# Design review: a minibinder against a bacterial DUF4280 domain-containing protein

Target sequence: MIPILTTASTVMCPHGGQALLITSNTDAVIAGAPALLQTDVHPIVGCPFTPVAYSPCLTIQWVTGATQTSVRGVPMLLQNSVGLCLNAAQAPQGTAIVVQVQQQAKGI

Starting binder sequence: SEENKKLKKENKELKAKLSGSQLSLETQRKLQAEFDKAVEENPGDVTKSLKAQKKFLEALLKAAEAES

All structures and binding effects described here were computed, and would need confirming by experiment.

## Step 1: Glutamine 32 to threonine

Mutating glutamine 32 to threonine, in the binder's second helix, gave a better predicted binder than the starting design. Gln32 had both packed against the target's Thr95 and hydrogen-bonded to it. Thr32 kept only the packing, while the binder's Asp36 gained a hydrogen bond to the Thr95 backbone. The shorter side chain may have let the helix settle more comfortably against this target loop. The mutation was carried forward.

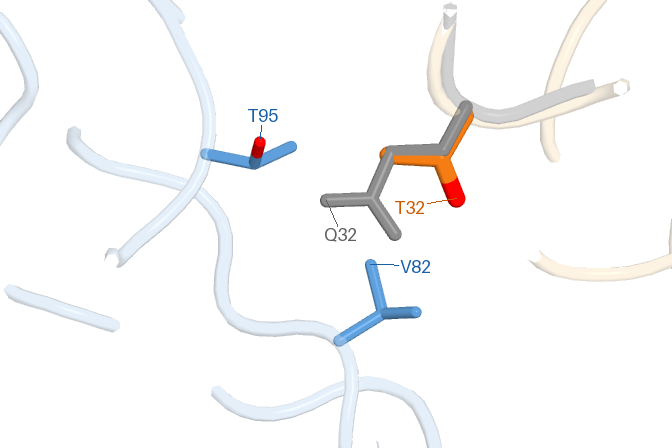
Glutamine 32 to threonine, with the old side chain in gray, the new one in orange, and target residues Val82 and Thr95 in blue. These views use one predicted model apiece and draw its polar contacts as dashes; some don't hold up in repeat predictions, and the text doesn't count them.

## Step 2: Serine 21 to threonine

Changing serine 21 to threonine, in the loop after the binder's first helix, was computed to be neutral. Ser21 had only grazed the target's Thr67, and Thr21 made similarly faint contact with target Gly65 and Thr67. The added methyl group apparently found little to rest on, and serine stayed.

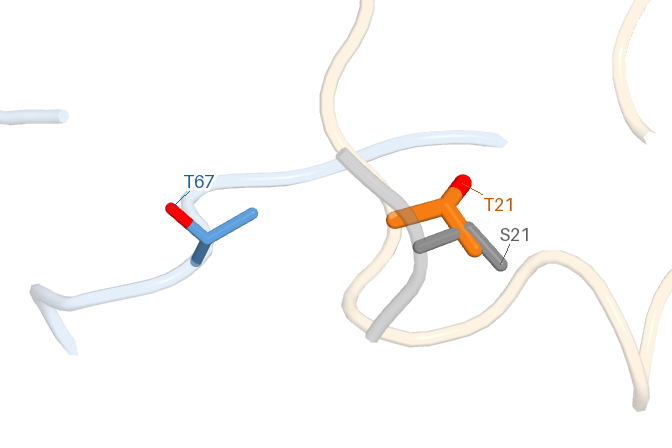
Serine 21 to threonine, beside target Thr67.

## Step 3: Glutamine 28 to lysine

The mutation of glutamine 28 to lysine, in the second helix, was predicted to be advantageous. Gln28 had hydrogen-bonded to the backbone of target Asn80 and touched Val82. Lys28 bonded instead to the target backbone at Gln79 and Ser81, and lay along Asn80, Ser81 and Val82. Lysine plausibly suited this loop because its amino group can donate to exposed carbonyls while its long stem packs.

Elsewhere, binder Leu18 met target Thr64, and the backbones of binder Ser21 and Leu23 bonded to the target's Gly65 backbone and Asn80, respectively. Binder Lys8, Val46 and Ser49 lost their respective contacts with target Ala89, Ala91 and Pro92. Lys28 joined Thr32 in the best design so far.

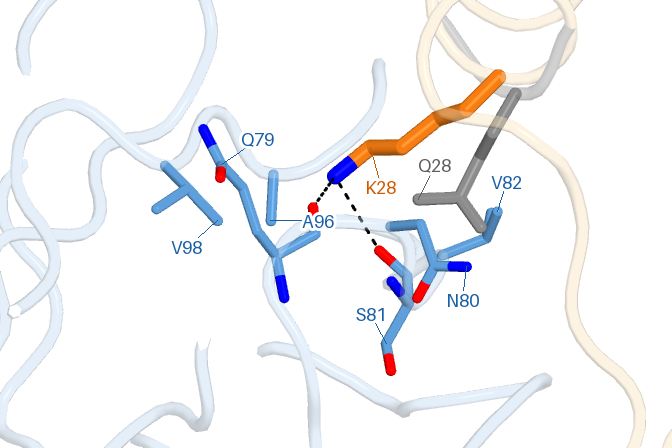
Glutamine 28 to lysine, with the old binder laid onto the new pose near target Gln79, Asn80, Ser81 and Val82.

## Step 4: Aspartate 36 to leucine and valine 39 to asparagine

Together, aspartate 36 to leucine and valine 39 to asparagine, both in the second helix, made a far poorer predicted binder. Asp36 had touched target Gly94 and hydrogen-bonded to the side chain and backbone of Thr95, while Val39 had rested on target Gln93. The binder now sat differently, with Leu36 against target Val41 and Asn39 brushing target Leu58 and Thr59. Leucine's inability to replace those hydrogen bonds was a possible cause, but the mutations were not tried separately. Both were dropped.

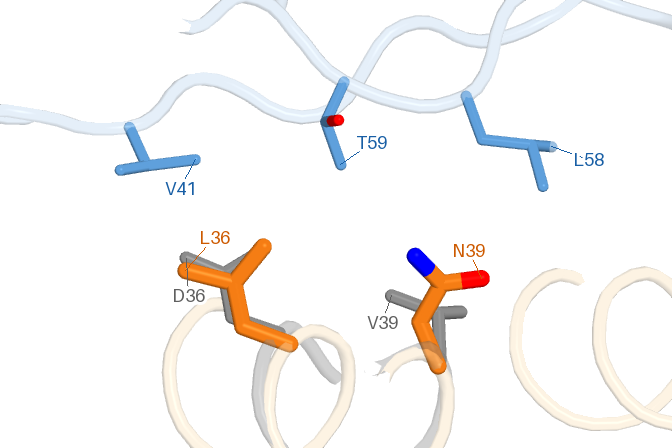
Aspartate 36 to leucine and valine 39 to asparagine, with the old binder laid onto the new pose near target Val41, Leu58 and Thr59.

## Step 5: Glutamine 22 to glutamate and lysine 28 to alanine

Combining glutamine 22 to glutamate in the first loop with lysine 28 to alanine was computed to be strongly unfavorable. Gln22 had hydrogen-bonded to target Asn80 and packed against it and Ile108. Neither Glu22 nor Ala28 held a lasting contact with the target. The binder shifted, losing the bond from its Lys15 to target Gln61 along with the Leu18 and Ser21 contacts from step 3. Removing the lysine probably contributed, though the new negative charge may have too. Neither mutation was kept.

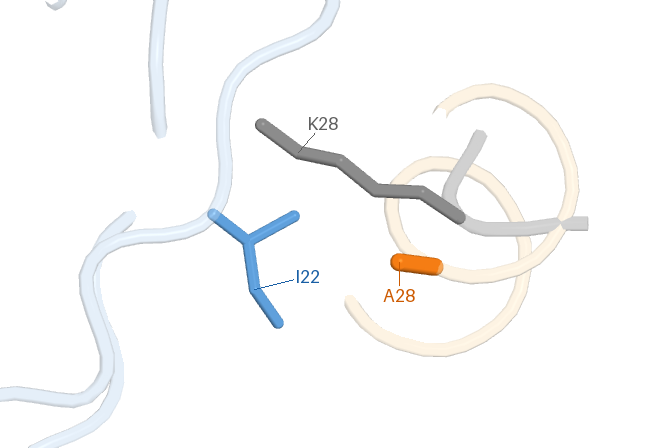
Lysine 28 to alanine, with the old binder laid onto the new pose near target Ile22.

## Step 6: Phenylalanine 35 to tryptophan and phenylalanine 56 to arginine

With phenylalanine 35 to tryptophan in the second helix and phenylalanine 56 to arginine in the third, the design was far less likely to bind, by the model. The phenylalanines had shared a largely nonpolar target patch: both touched Leu84 and Thr95, with Phe35 extending to Pro92 and Gly94, and Phe56 to Val82. The mutant docked differently, placing Trp35 on target Leu58 and Ala88, while Arg56 touched target Pro43 and bonded to the Leu58 backbone. Extra bulk, a buried charge or both may have spoiled the original fit. The phenylalanines stayed.

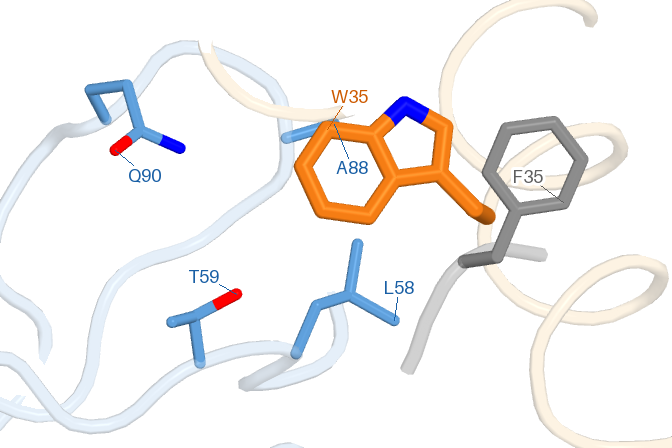
Phenylalanine 35 to tryptophan, with the old binder laid onto the new pose near target Leu58, Thr59, Ala88 and Gln90.

## Step 7: Glycine 20 to lysine and glutamine 22 to leucine

The first-loop pair of glycine 20 to lysine and glutamine 22 to leucine was predicted to be damaging. Hydrogen bonds from the Gly20 backbone to target Gln38 and from Gln22 to target Asn80 gave way to packing, with Lys20 on target Pro75 and Leu22 on target Thr67. Binder Ser21 and Glu40 also lost their bonds to target Gly65 and His15, although the contacts given up in step 3 returned. The loop may have depended on glycine's flexibility or glutamine's amide. The pair was set aside.

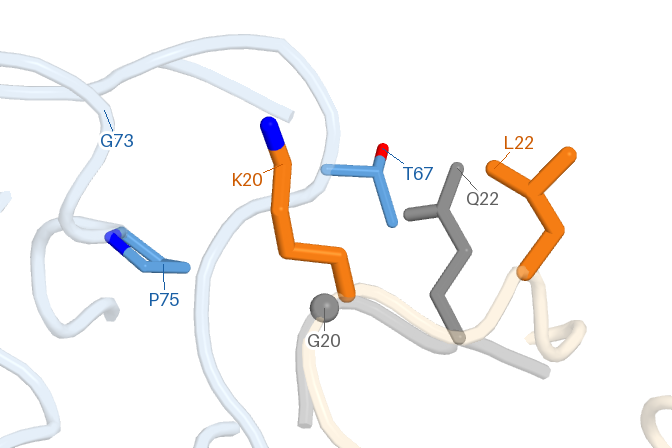
Glycine 20 to lysine and glutamine 22 to leucine, with the old binder laid onto the new pose near target Thr67, Gly73 and Pro75.

## Step 8: Leucine 18 to tyrosine

Mutating leucine 18 to tyrosine, in the first helix, produced a much poorer predicted binder. Tyr18 kept leucine's contact with target Thr64 and added Val63. However, the backbone bonds from binder Ser21 and Leu23 disappeared, and binder Leu25 left target Ile2. The larger ring may have made its own contact at the cost of displacing the neighboring loop. Leucine was retained.

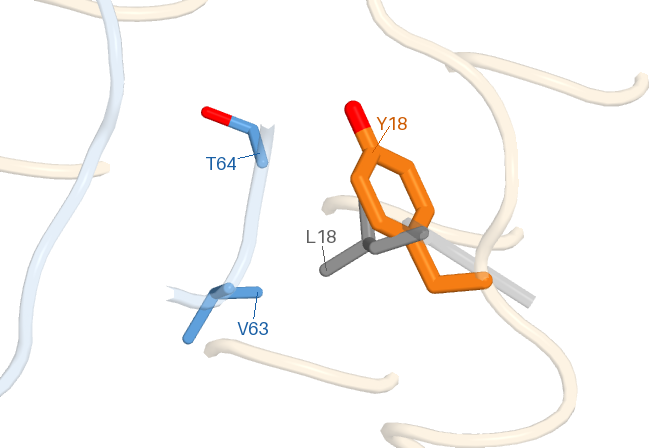
Leucine 18 to tyrosine, beside target Val63 and Thr64.

## Step 9: Lysine 28 to valine

Lysine 28 to valine was computed to be unfavorable. Short and without a side-chain donor, Val28 only skimmed target Asn80 and Val82, and the bonds to the Gln79 and Ser81 backbones were gone. Binder Leu25 parted from target Gln79, and the Leu18 and Ser21 contacts were lost as those of Lys8, Val46 and Ser49 returned. This undid much of step 3, suggesting that lysine's reach and amino group helped position the binder. Lys28 stayed.

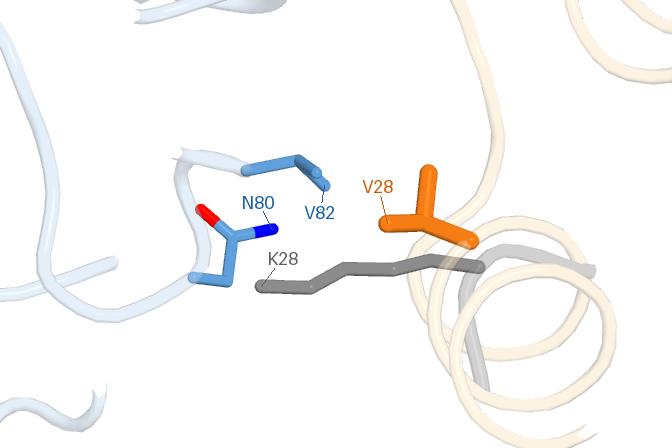
Lysine 28 to valine, with the old binder laid onto the new pose near target Asn80 and Val82.

## Step 10: Valine 39 to alanine

Trimming valine 39 to alanine was predicted to be tolerated, with no clear gain. Ala39 still rested on target Gln93, so a small side chain seemed sufficient. Binder Asp36 picked up a contact with target Pro14, while binder Glu40 lost its bond to target His15. The best design so far kept valine.

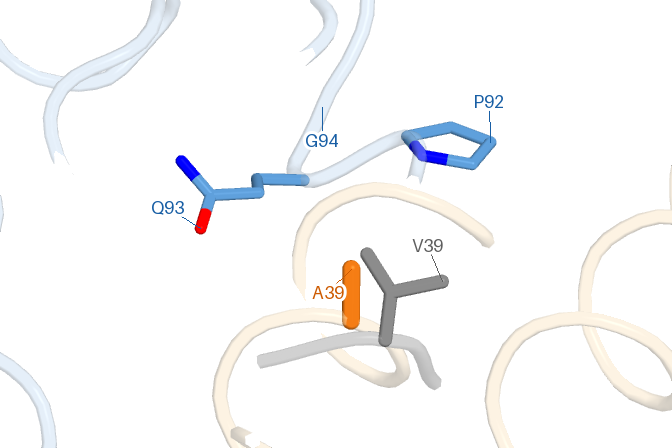
Valine 39 to alanine, beside target Pro92, Gln93 and Gly94.

## Step 11: Glutamine 53 to isoleucine

After glutamine 53 to isoleucine, in the third helix, the design was about as likely to bind, by the model. Both side chains lay against target Pro92, and the more hydrophobic one brought no evident benefit. Binder Pro43 gained a contact with target Val52, and the bond between binder Ser21 and target Gly65 was lost, suggesting that it was dispensable. The mutation was not adopted.

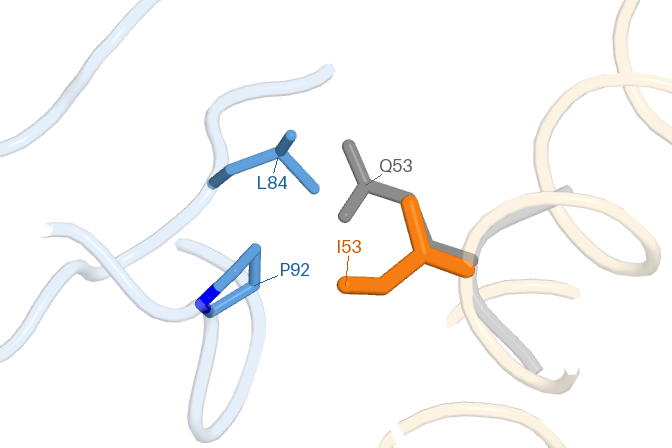
Glutamine 53 to isoleucine, beside target Leu84 and Pro92.

## Step 12: Lysine 28 to arginine and phenylalanine 56 to arginine

Pairing lysine 28 to arginine with phenylalanine 56 to arginine was predicted to be severely damaging. The binder could not be placed reliably, so there were no new contacts to explain the result. Arg56 had also featured in step 6, which hinted that charge was unwelcome against target Val82 and Leu84, but it was never tried alone. Both mutations were discarded.

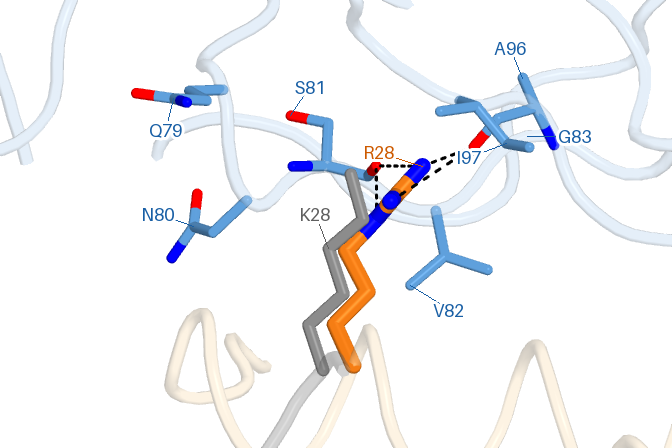
Lysine 28 to arginine, shown with target Gln79 through Gly83, Ala96 and Ile97.

## Step 13: Phenylalanine 56 to leucine

On its own, phenylalanine 56 to leucine gave a poorer predicted binder. Where the ring had covered target Val82, Leu84 and Thr95, leucine made only glancing contact with Leu84 and Thr95. Binder Thr32, Val46 and Ser49 gained packing on target Val82, Ala91 and Pro92, and Glu40 lost its bond to target His15. The patch appeared to need the ring's breadth as well as its nonpolar character. Phe56 remained.

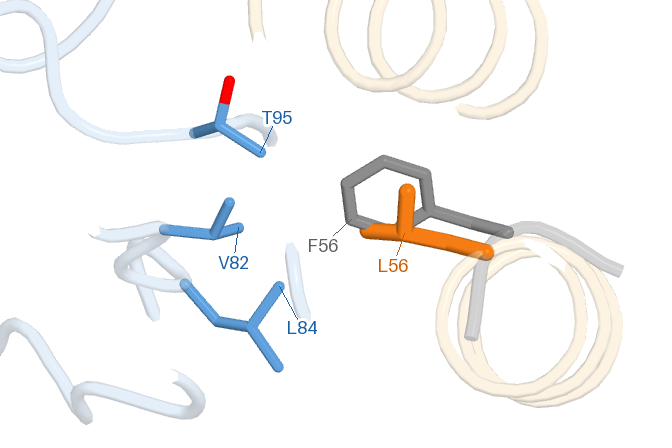
Phenylalanine 56 to leucine, beside target Val82, Leu84 and Thr95.

## Step 14: Glutamate 40 to glutamine

Changing glutamate 40 to glutamine, late in the second helix, was computed to make little difference. Gln40 preserved the hydrogen bond to target His15, so the negative charge seemed unnecessary. Binder Ser49 gained contact with target Pro92, and Ser21 lost its bond to target Gly65. Glutamate was left in place.

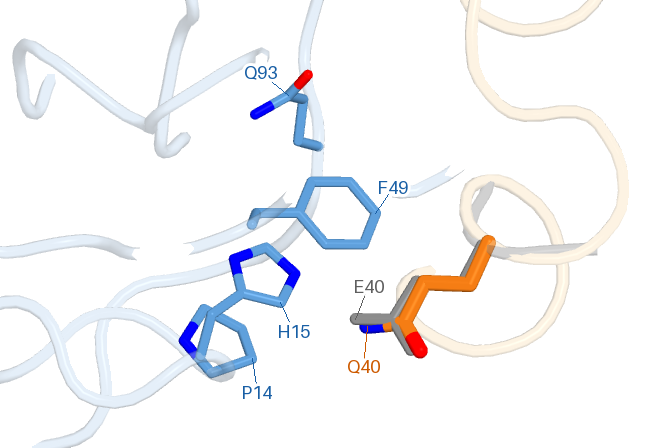
Glutamate 40 to glutamine, beside target Pro14, His15, Phe49 and Gln93.

## Step 15: Threonine 32 to glutamine

Reverting threonine 32 to glutamine, now with Lys28 present, was computed to be highly unfavorable. Gln32 kept the packing on target Thr95 and even added hydrogen bonds to it and to the Ala96 backbone. Binder Ser21 and Glu40 lost their bonds, but each had also been lost in a neutral step, so the contacts did not explain so large a drop. As in step 1, the longer side chain may have fitted less well despite its hydrogen bonding. Thr32 stayed.

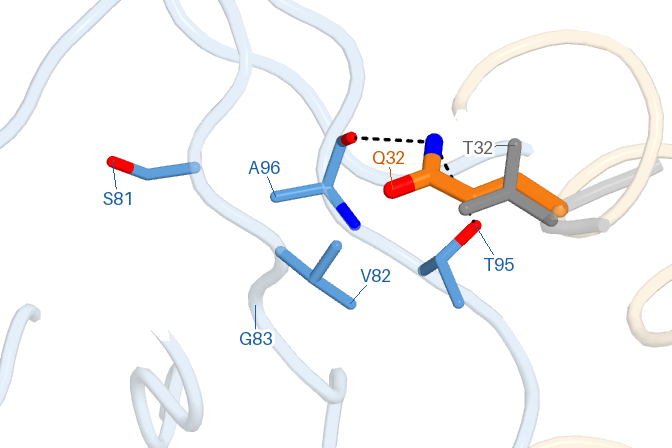
Threonine 32 to glutamine, with target residues including Val82, Thr95 and Ala96.

## Step 16: Proline 43 to alanine and leucine 60 to isoleucine

Proline 43 to alanine in the second loop, together with leucine 60 to isoleucine in the third helix, made the design more likely to bind, by the model. Ala43 kept proline's contact with target Pro51 and added Phe49, while Ile60 sat on target Val82 as leucine had. Binder Val46, Ser49 and Leu57 gained packing on target Ala91, Pro92 and Val63, and Leu18 left target Thr64. A less constrained loop or isoleucine's different branching may have seated the third helix better, but their effects could not be separated. Both were carried forward.

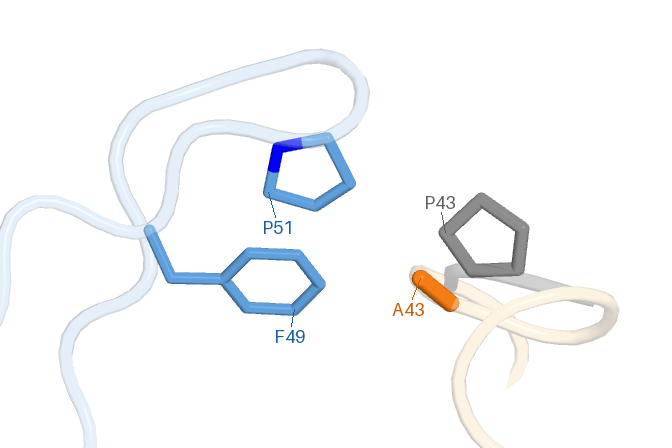
Proline 43 to alanine, beside target Phe49 and Pro51.

## Step 17: Lysine 28 to glutamine and aspartate 36 to asparagine

Against the new best design so far, lysine 28 to glutamine with aspartate 36 to asparagine was predicted to be damaging. Gln28 bonded to the target backbone at Asn80 in place of Gln79 and Ser81. Asn36 preserved the hydrogen bonds to target Thr95 and packed there instead of on Gly94. Binder Lys15, Leu23 and Leu25 lost contacts with target Gln61, Asn80 and Gln79, while Val46 reached target Ala89. Steps 3 and 9 made the missing lysine a likely contributor, though a cost from Asn36 could not be excluded. Neither was kept.

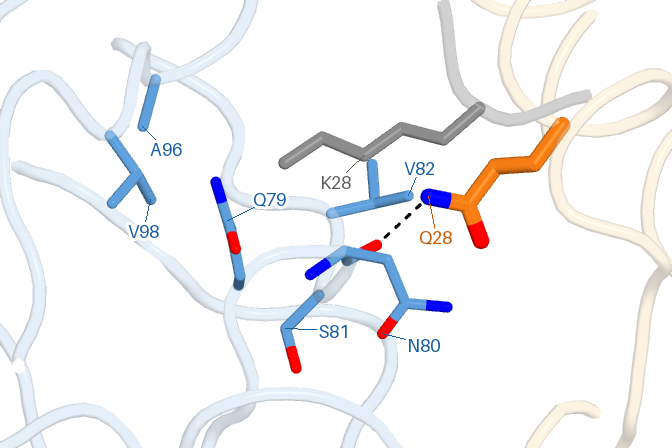
Lysine 28 to glutamine, with target residues including Gln79, Asn80, Ser81 and Val82.

## The final design

The best design overall came from step 16 and was a far better predicted binder than the start. It carried glutamine 28 to lysine, glutamine 32 to threonine, proline 43 to alanine and leucine 60 to isoleucine.

Final binder sequence: SEENKKLKKENKELKAKLSGSQLSLETKRKLTAEFDKAVEENAGDVTKSLKAQKKFLEAILKAAEAES

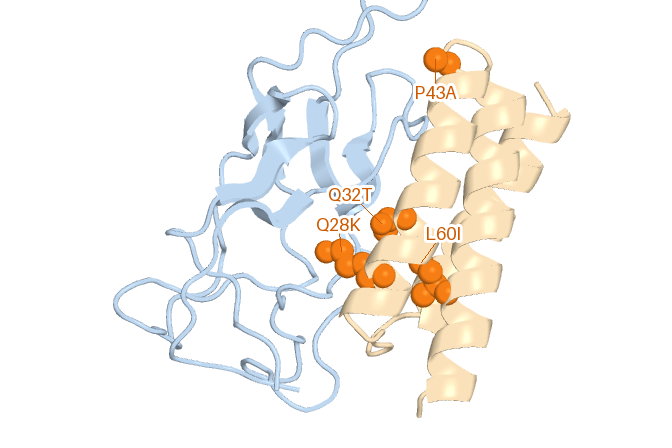
The whole final complex, with the target in pale blue, the binder in pale orange and the side chains that differ from the start as orange spheres.

## What this target wants from a binder

Along the binder's second helix, the predictions favored lysine at 28 to reach the target backbone at Gln79 and Ser81, and compact threonine at 32 against target Thr95. The best design also kept aspartate at 36, hydrogen-bonded to that same residue. Beside these, phenylalanines at 35 and 56 covered the target surface formed by Val82, Leu84, Pro92 and Thr95. Alanine at 43 and isoleucine at 60 were favored as a pair, while positions 21, 39, 40 and 53 each tolerated one substitution tried alone, without gain.

The predictions disfavored valine or glutamine at 28, glutamine at 32, leucine at 56 and tyrosine at 18. On the weaker evidence of paired mutations, they also argued against arginine at 56, tryptophan at 35, leucine at 36 with asparagine at 39, and replacing the binder's Gly20 and Gln22. Overall they appeared to favor side chains that let the whole binder sit well, since both Tyr18 and Gln32 added contacts of their own yet gave much poorer predicted binders.